# Nanobody substitutions against 5-formyltetrahydrofolate cyclo-ligase

The target is 5-formyltetrahydrofolate cyclo-ligase, a folate-metabolism enzyme, here from Pseudomonadota. The site combines an N-terminal helix rich in basic residues with several loops and strands bearing aromatic side chains.

Target sequence: MKTVRKEKKSARLSMSNAVVGEKSSIIIKNLLKLNYLDEGNKVAAFYSFQNEPETKKLIKHLWSKEKGVYLPVTHEGSLRFFNYHSDSQLLINRFGIKEPDIDQAEEIQIQSIDIILMPLVAFDHSCNRIGMGSGFYDKALSALDDSKNRTHLIGLAYDFQKVEEIKPNKWDIPLDCIVTEKKVYHS

Starting nanobody: QVKLQESGGGLVQPGGSLRLSCASSVPLSRFGRMGWYRQAPGKQRELVAGINIVGDTEYADSVKGRFTISRDDAKNTVFLQMNSLTTEDTAVYYCNAAEVDSYDIEEYWGQGTQVTVSS

Co-folded model of the target and the binder:
Amino acid sequence: MKTVRKEKKSARLSMSNAVVGEKSSIIIKNLLKLNYLDEGNKVAAFYSFQNEPETKKLIKHLWSKEKGVYLPVTHEGSLRFFNYHSDSQLLINRFGIKEPDIDQAEEIQIQSIDIILMPLVAFDHSCNRIGMGSGFYDKALSALDDSKNRTHLIGLAYDFQKVEEIKPNKWDIPLDCIVTEKKVYHS
Amino acid sequence: QVKLQESGGGLVQPGGSLRLSCASSVPLSRFGRMGWYRQAPGKQRELVAGINIVGDTEYADSVKGRFTISRDDAKNTVFLQMNSLTTEDTAVYYCNAAEVDSYDIEEYWGQGTQVTVSS
């Protein structure tokens, strides 16, 4: 798994801005064909970092539909989610990630989010995913009770990030689907 | 394994200058952010300067205008140029790097290099 993570991250980082933009537009189109965003009102997105799929246009689209948009803020090994309005300012945290200003933005509890869009390092056809092992999303998602929660978990990725099979750990939370520029993978 | 190696510390008179270097065993493109922290005797470690992968910089208020962080991706090295030094800049300076992916964060630290500002 370490070699696979390294290969996938290296391939992502080598993409030109033009390729990132082109594939991101297709990923967003494929995402919008799904009914999840039509039905959900509170959407957690992410602000792309290091050639992750770009989400700016998606966020603007969500605002135009009067959806609530939330972005993650790193906090003590986990993630908290805060609103992001079109007139909000983002701060750059010490890791280079753009985040809501927690002194100005209002926090949402993860159980109140209808859809969580997240990046990833690698995934398989069953929608298992891997990151670098710190598990920030997994820790945040652990607050969801699968039997009572309707939150949809959607990964945005490039198709080259697919691997043949991931052996999930006991604590790993699979996604409902993963959207790439080539297809949508369902769990 | 990621290793960070600081150099360039030493003894300098007030008003003097030093340039710290931090060599990385891996390409800097793996890190979302690199930076310098310092720890003076009896104090907590504090941020001095940071630089992200796109070149945006951040400085502690106490060093703004005097210190400059920069990076050289071809040499896998981050620098801290320290000008107009005062005795309050005396500390061990540590290189820090953060690898960030999908909101997972892993930090790496150098061993530190001593900077002493003394007349």

Numbering runs sequentially along each chain, without an antibody scheme. All structures and binding outcomes here are computed, not measured. Each trial alters the parent, meaning the best design so far, and is compared with it.

## Trial 1: G32L, D56N and D104Q

Together, G32L, D56N and D104Q are predicted to diminish binding sharply. In the parent, CDR1's G32 grazes target F49, Q50 and F95, and CDR2's D56 grazes target I92. D104 in CDR3 hydrogen-bonds to the target backbone at M132, G133, G135 and F136. The variant has no reliable pose, and the blame cannot be assigned to one substitution.

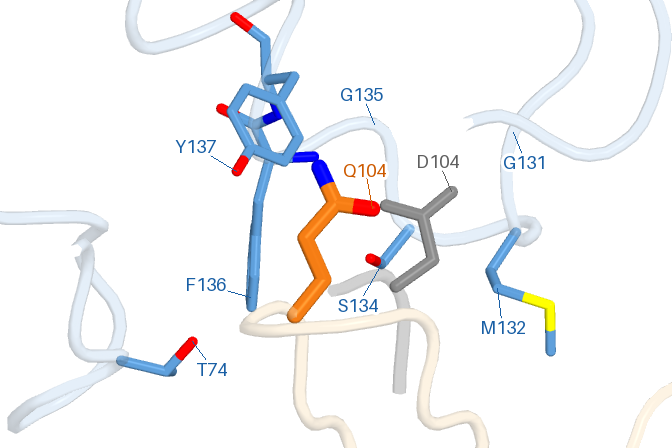
D104Q beside target M132, S134, G135 and F136, with the old side chain gray, the new one orange and target residues blue. Each close-up shows one of several predicted models, with close polar atoms joined by dashes; the description keeps to bonds found in a majority of the models.

## Trial 2: R33E

R33E in CDR1 is predicted to diminish binding greatly. The parent's R33 lies against target R94 and F95 and hydrogen-bonds to the R94 backbone, despite the like charges. Glutamate might seem a natural partner for R94, but the variant cannot be placed with confidence, and the contacts do not explain why.

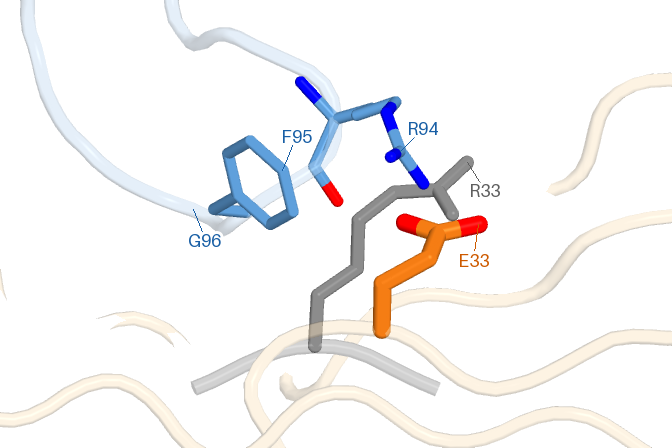
R33E with target R94, F95 and G96.

## Trial 3: G32R

On its own, G32R is predicted to diminish binding severely. Glycine sits just within reach of target F49, Q50 and F95, whereas the arginine variant finds no dependable pose. The gap probably cannot hold a long, charged side chain.

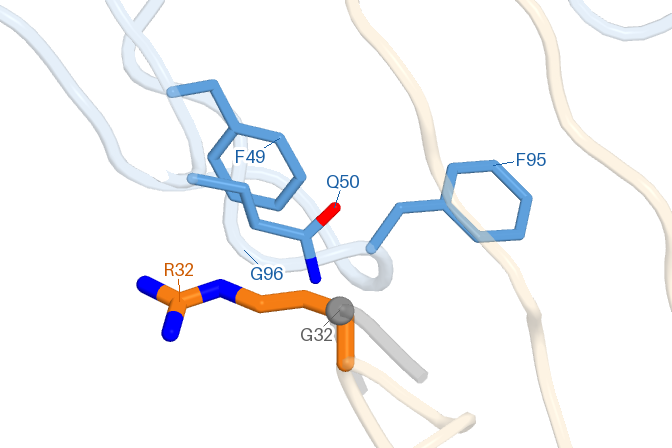
G32R with target F49, Q50 and F95.

## Trial 4: R33Y

R33Y is predicted to leave binding about the same, so it is not kept. Tyrosine still rests against target R94 and F95, losing both the backbone hydrogen bond and the like-charge pairing. Those changes may cancel, or packing may be what counts here.

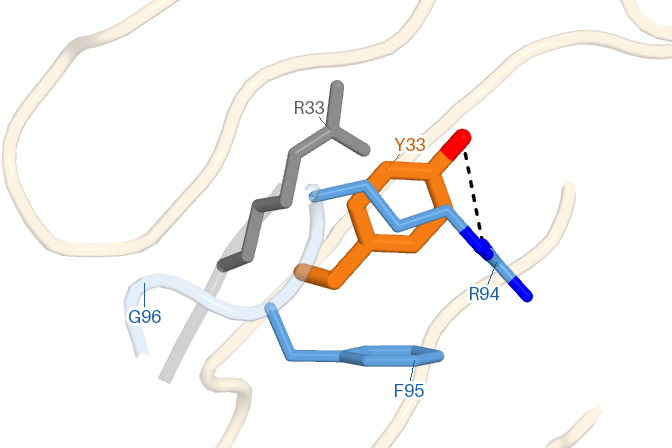
R33Y with target R94, F95 and G96.

## Trial 5: Y103R

Y103R in CDR3 is predicted to boost binding and becomes part of the parent. Tyrosine lies among target F46, P72, L79, I97, P119 and Y137. Arginine keeps the L79, I97 and Y137 contacts and the hydrogen bond to the target's Y47 backbone, and adds a salt bridge to target E52. That charge pairing plausibly outweighs the lost packing. Elsewhere, binder N52 gains contacts with target N93, F95 and G96, while binder R33, V100 and S102 lose some of theirs.

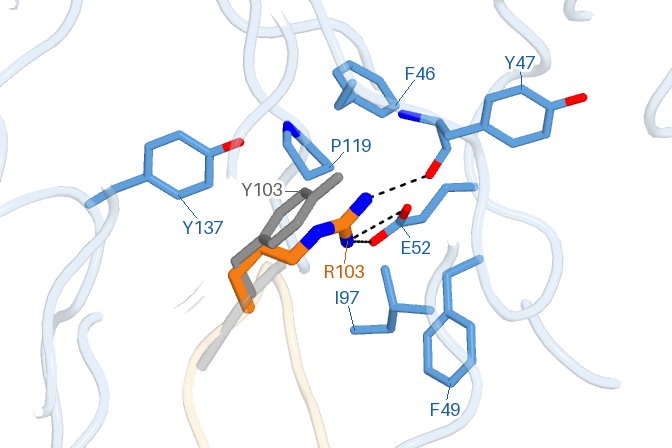
Y103R with target F46, Y47, E52, I97 and Y137.

## Trial 6: G32H and R103W

Combining G32H with R103W is predicted to diminish binding strongly. No trustworthy pose emerges. Tryptophan cannot replace the salt bridge from binder R103 to target E52, and histidine may crowd the gap beside target F49 and F95. Either could be responsible.

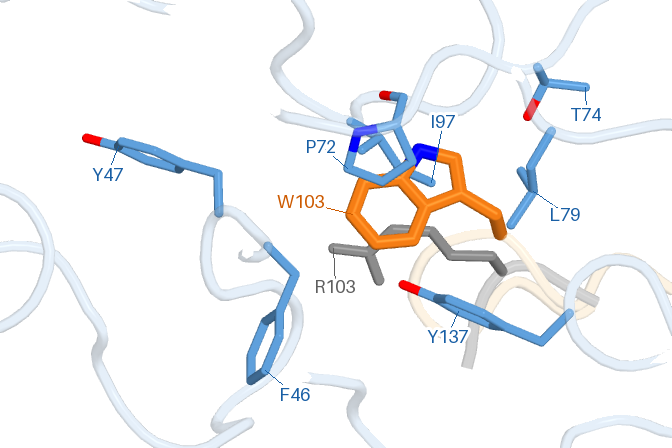
R103W with target F46, Y47, L79, I97 and Y137.

## Trial 7: I53K, V100A and Y108R

The trio I53K, V100A and Y108R is predicted to diminish binding by a wide margin. In the parent, CDR2's I53 contacts target F49 and Q50, while in CDR3, V100 contacts target F49 and F95 and Y108 hydrogen-bonds to target K6. The variant's placement is uncertain. Reduced hydrophobic packing and a new positive charge near K6 are both possible causes.

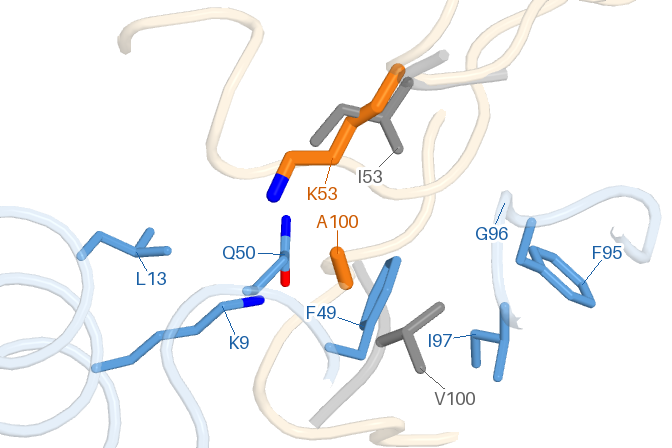
V100A and I53K, laid onto the earlier design's pose, with target F49, Q50, F95 and I97.

## Trial 8: D104S and Y108M

D104S with Y108M is predicted to diminish binding markedly. Binder D104 hydrogen-bonds to target S134 and the backbone of G135 and F136, a role that suits a carboxylate. Serine is shorter and neutral, and methionine lacks the hydroxyl that Y108 can offer target K6. With no convincing pose and both changed at once, their effects cannot be separated.

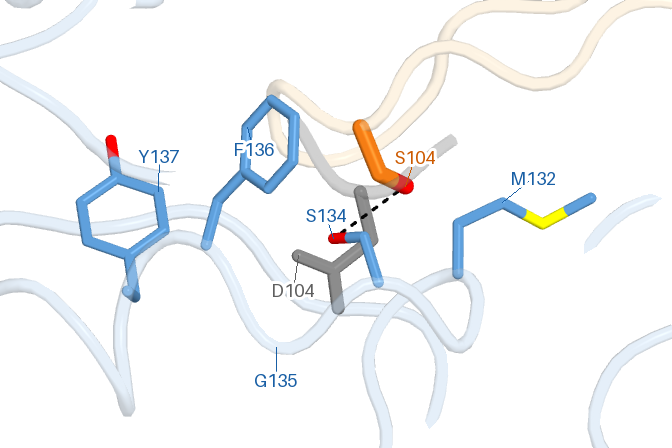
D104S with target M132, S134, G135 and F136.

## Trial 9: S29R, R30V and R33L

In CDR1, S29R, R30V and R33L are jointly predicted to boost binding, and all three carry forward. Binder positions 29 and 30 keep their backbone hydrogen bonds to target Q50 and K9, and L33 still leans on target R94 and F95. Gone are the like-charge encounters of binder R30 with target K6 and binder R33 with target R94. Less repulsion may explain the gain, though no substitution is isolated. Binder N52 loses contact with target N93 and G96.

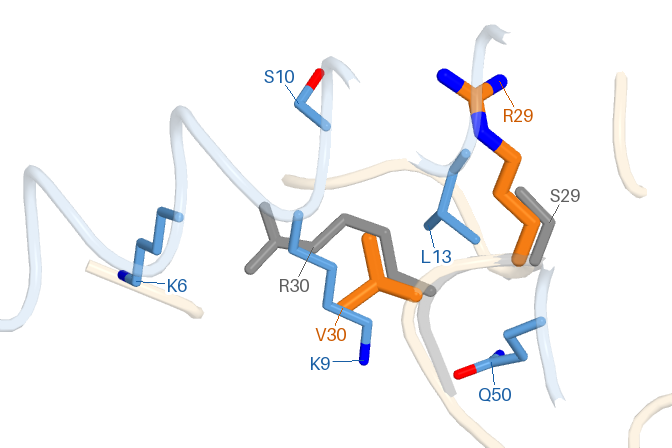
R30V and S29R with target K6, K9, L13 and Q50.

## Trial 10: I105F

I105F in CDR3 is predicted to diminish binding. Like isoleucine, phenylalanine touches target F95 and F136, but the position's backbone hydrogen bond to target S134 disappears. Binder D104 gains contacts, while binder S102 loses target P119 and L120 and binder E58 loses its salt bridge to target R94. The larger ring seems to shift the loop.

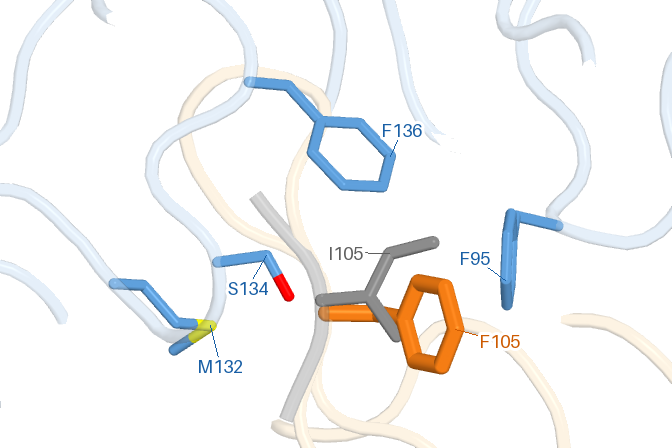
I105F with target F95, S134 and F136.

## Trial 11: V100A

Tried alone, V100A is predicted to diminish binding drastically. Valine nestles against target F49 and F95, with a backbone hydrogen bond to target K9, but the alanine variant has no credible pose. Its missing methyl groups probably help seat CDR3. This substitution could be enough to account for trial 7.

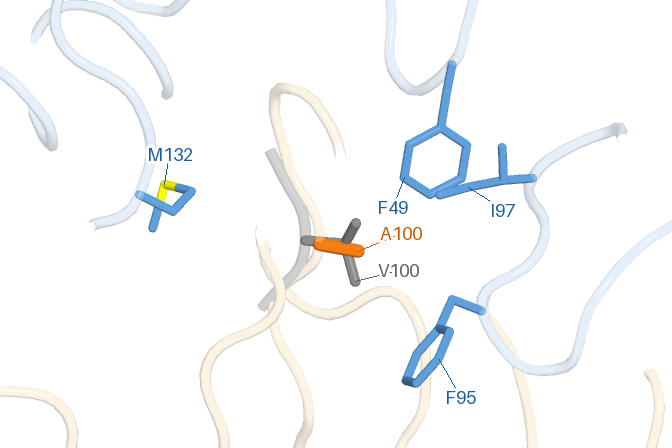
V100A with target F49, F95, I97 and M132.

## Trial 12: N52S

N52S in CDR2 is predicted to diminish binding. Asparagine rests against target F95, whereas serine makes no lasting contact, probably because it is too short. The salt bridge from binder E58 to target R94 also goes, and a new one from binder D101 to target R5 apparently does not compensate.

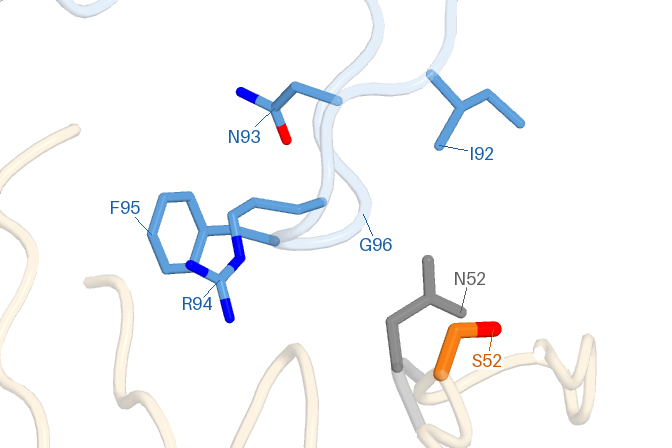
N52S with target N93, R94, F95 and G96.

## Trial 13: V30T, V100P and R103E

Made together, V30T, V100P and R103E are predicted to diminish binding steeply. The variant cannot be positioned reliably. Binder V30 and V100 both hydrogen-bond to target K9 through their backbones, which proline might distort at position 100. Glutamate at 103 would turn the salt bridge with target E52 into repulsion. The individual costs are unknown.

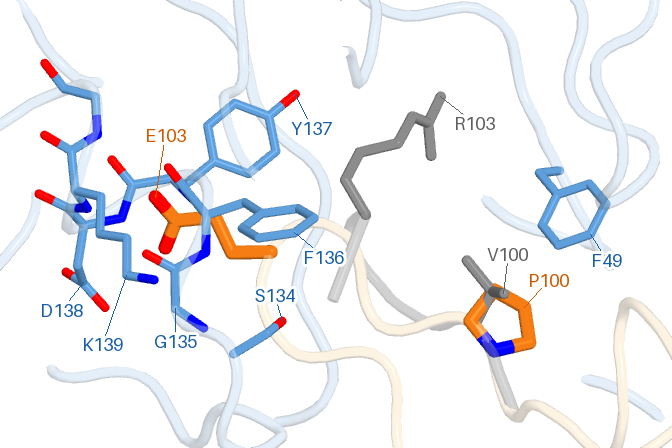
R103E and V100P, laid onto the earlier design's pose, with target F49, S134, F136 and Y137.

## Trial 14: G32A and D56I

G32A and D56I together are predicted to boost binding greatly, and both enter the parent. Glancing contacts become real packing: binder A32 against target F49 and F95, and binder I56 against target I92. Binder V100 loses contact with target F49. A methyl group may fill a gap too tight for the larger residues tried at 32, and isoleucine suits a hydrophobic neighbor better than aspartate does. The pair shares the credit.

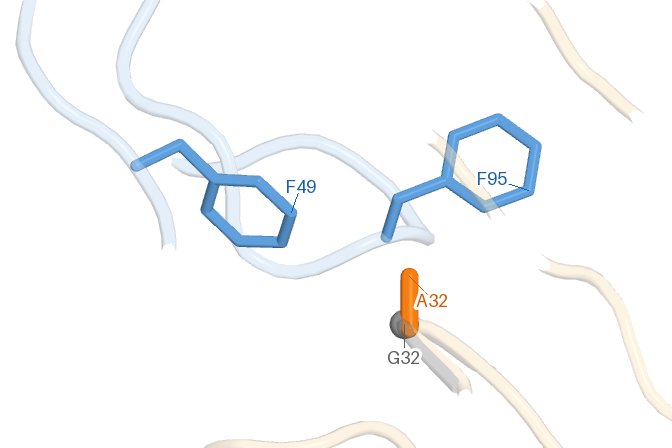
G32A with target F49 and F95.

## Trial 15: R29N

With R29N, predicted binding is essentially unchanged, and the parent stays. Asparagine keeps the backbone hydrogen bond to target Q50 but loses arginine's contact with target L13, while binder E106 picks up target M132. Serine made the same hydrogen bond, suggesting that the side chain matters little here.

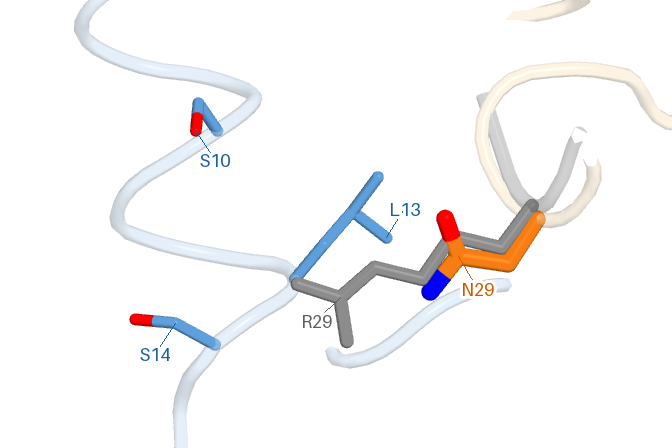
R29N with target S10, L13 and S14.

## Trial 16: N52E

The binder substitution N52E is predicted to diminish binding substantially. Asparagine now hydrogen-bonds to the target's R94 backbone and touches F95, whereas glutamate only brushes N93 and R94. The salt bridge from binder E58 to target R94 is lost, as are binder I53's contact with target F49 and binder D104's side-chain hydrogen bond to target S134. Given the serine result, asparagine's size and neutral amide both seem to suit this spot.

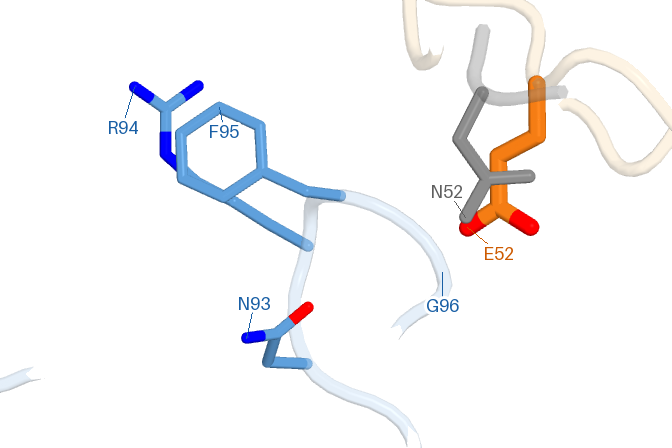
N52E with target N93, R94, F95 and G96.

## The best design

The best design comes from trial 14 and carries S29R, R30V, G32A, R33L, D56I and Y103R. Its modelled interface is confident, and it is predicted to bind far better than the starting nanobody.

Final sequence: QVKLQESGGGLVQPGGSLRLSCASSVPLRVFALMGWYRQAPGKQRELVAGINIVGITEYADSVKGRFTISRDDAKNTVFLQMNSLTTEDTAVYYCNAAEVDSRDIEEYWGQGTQVTVSS

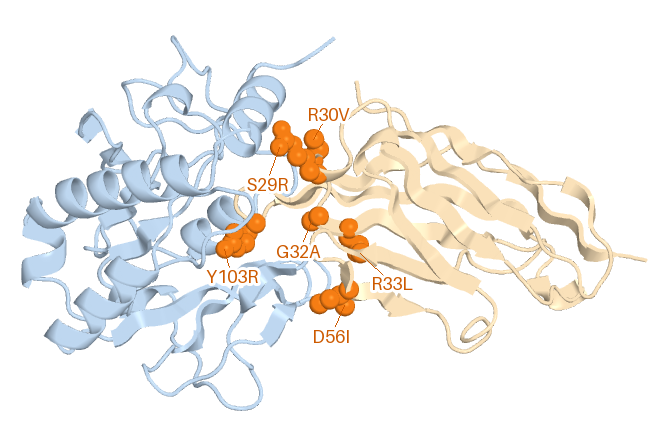
The final complex, with the target pale blue, the binder pale orange and side chains that differ from the start as orange spheres.

## What this target wants

The predictions favor closely fitted hydrophobic side chains around target F49 and F95: valine at binder position 100, isoleucine at 105, and alanine at 32, which arrived together with isoleucine at 56 against target I92. Binder position 33 accepts leucine or tyrosine, 52 does best with asparagine, and 29 appears tolerant.

CDR3 carries much of the modelled polar interface. The predictions favor arginine at 103, paired with target E52. Binder D104 hydrogen-bonds to the target's M132 to F136 segment, though it was never changed alone. Binder E99, D101 and E106 meet the basic helix at target R5, K9 and R12, and binder E58 pairs with target R94, but none of these acidic residues was varied.

The predictions disfavor bulky residues at binder position 32, alanine at 100, phenylalanine at 105 and serine at 52. They also argue against glutamate at 33 or 52: proximity to target R94 does not by itself make a negative charge helpful.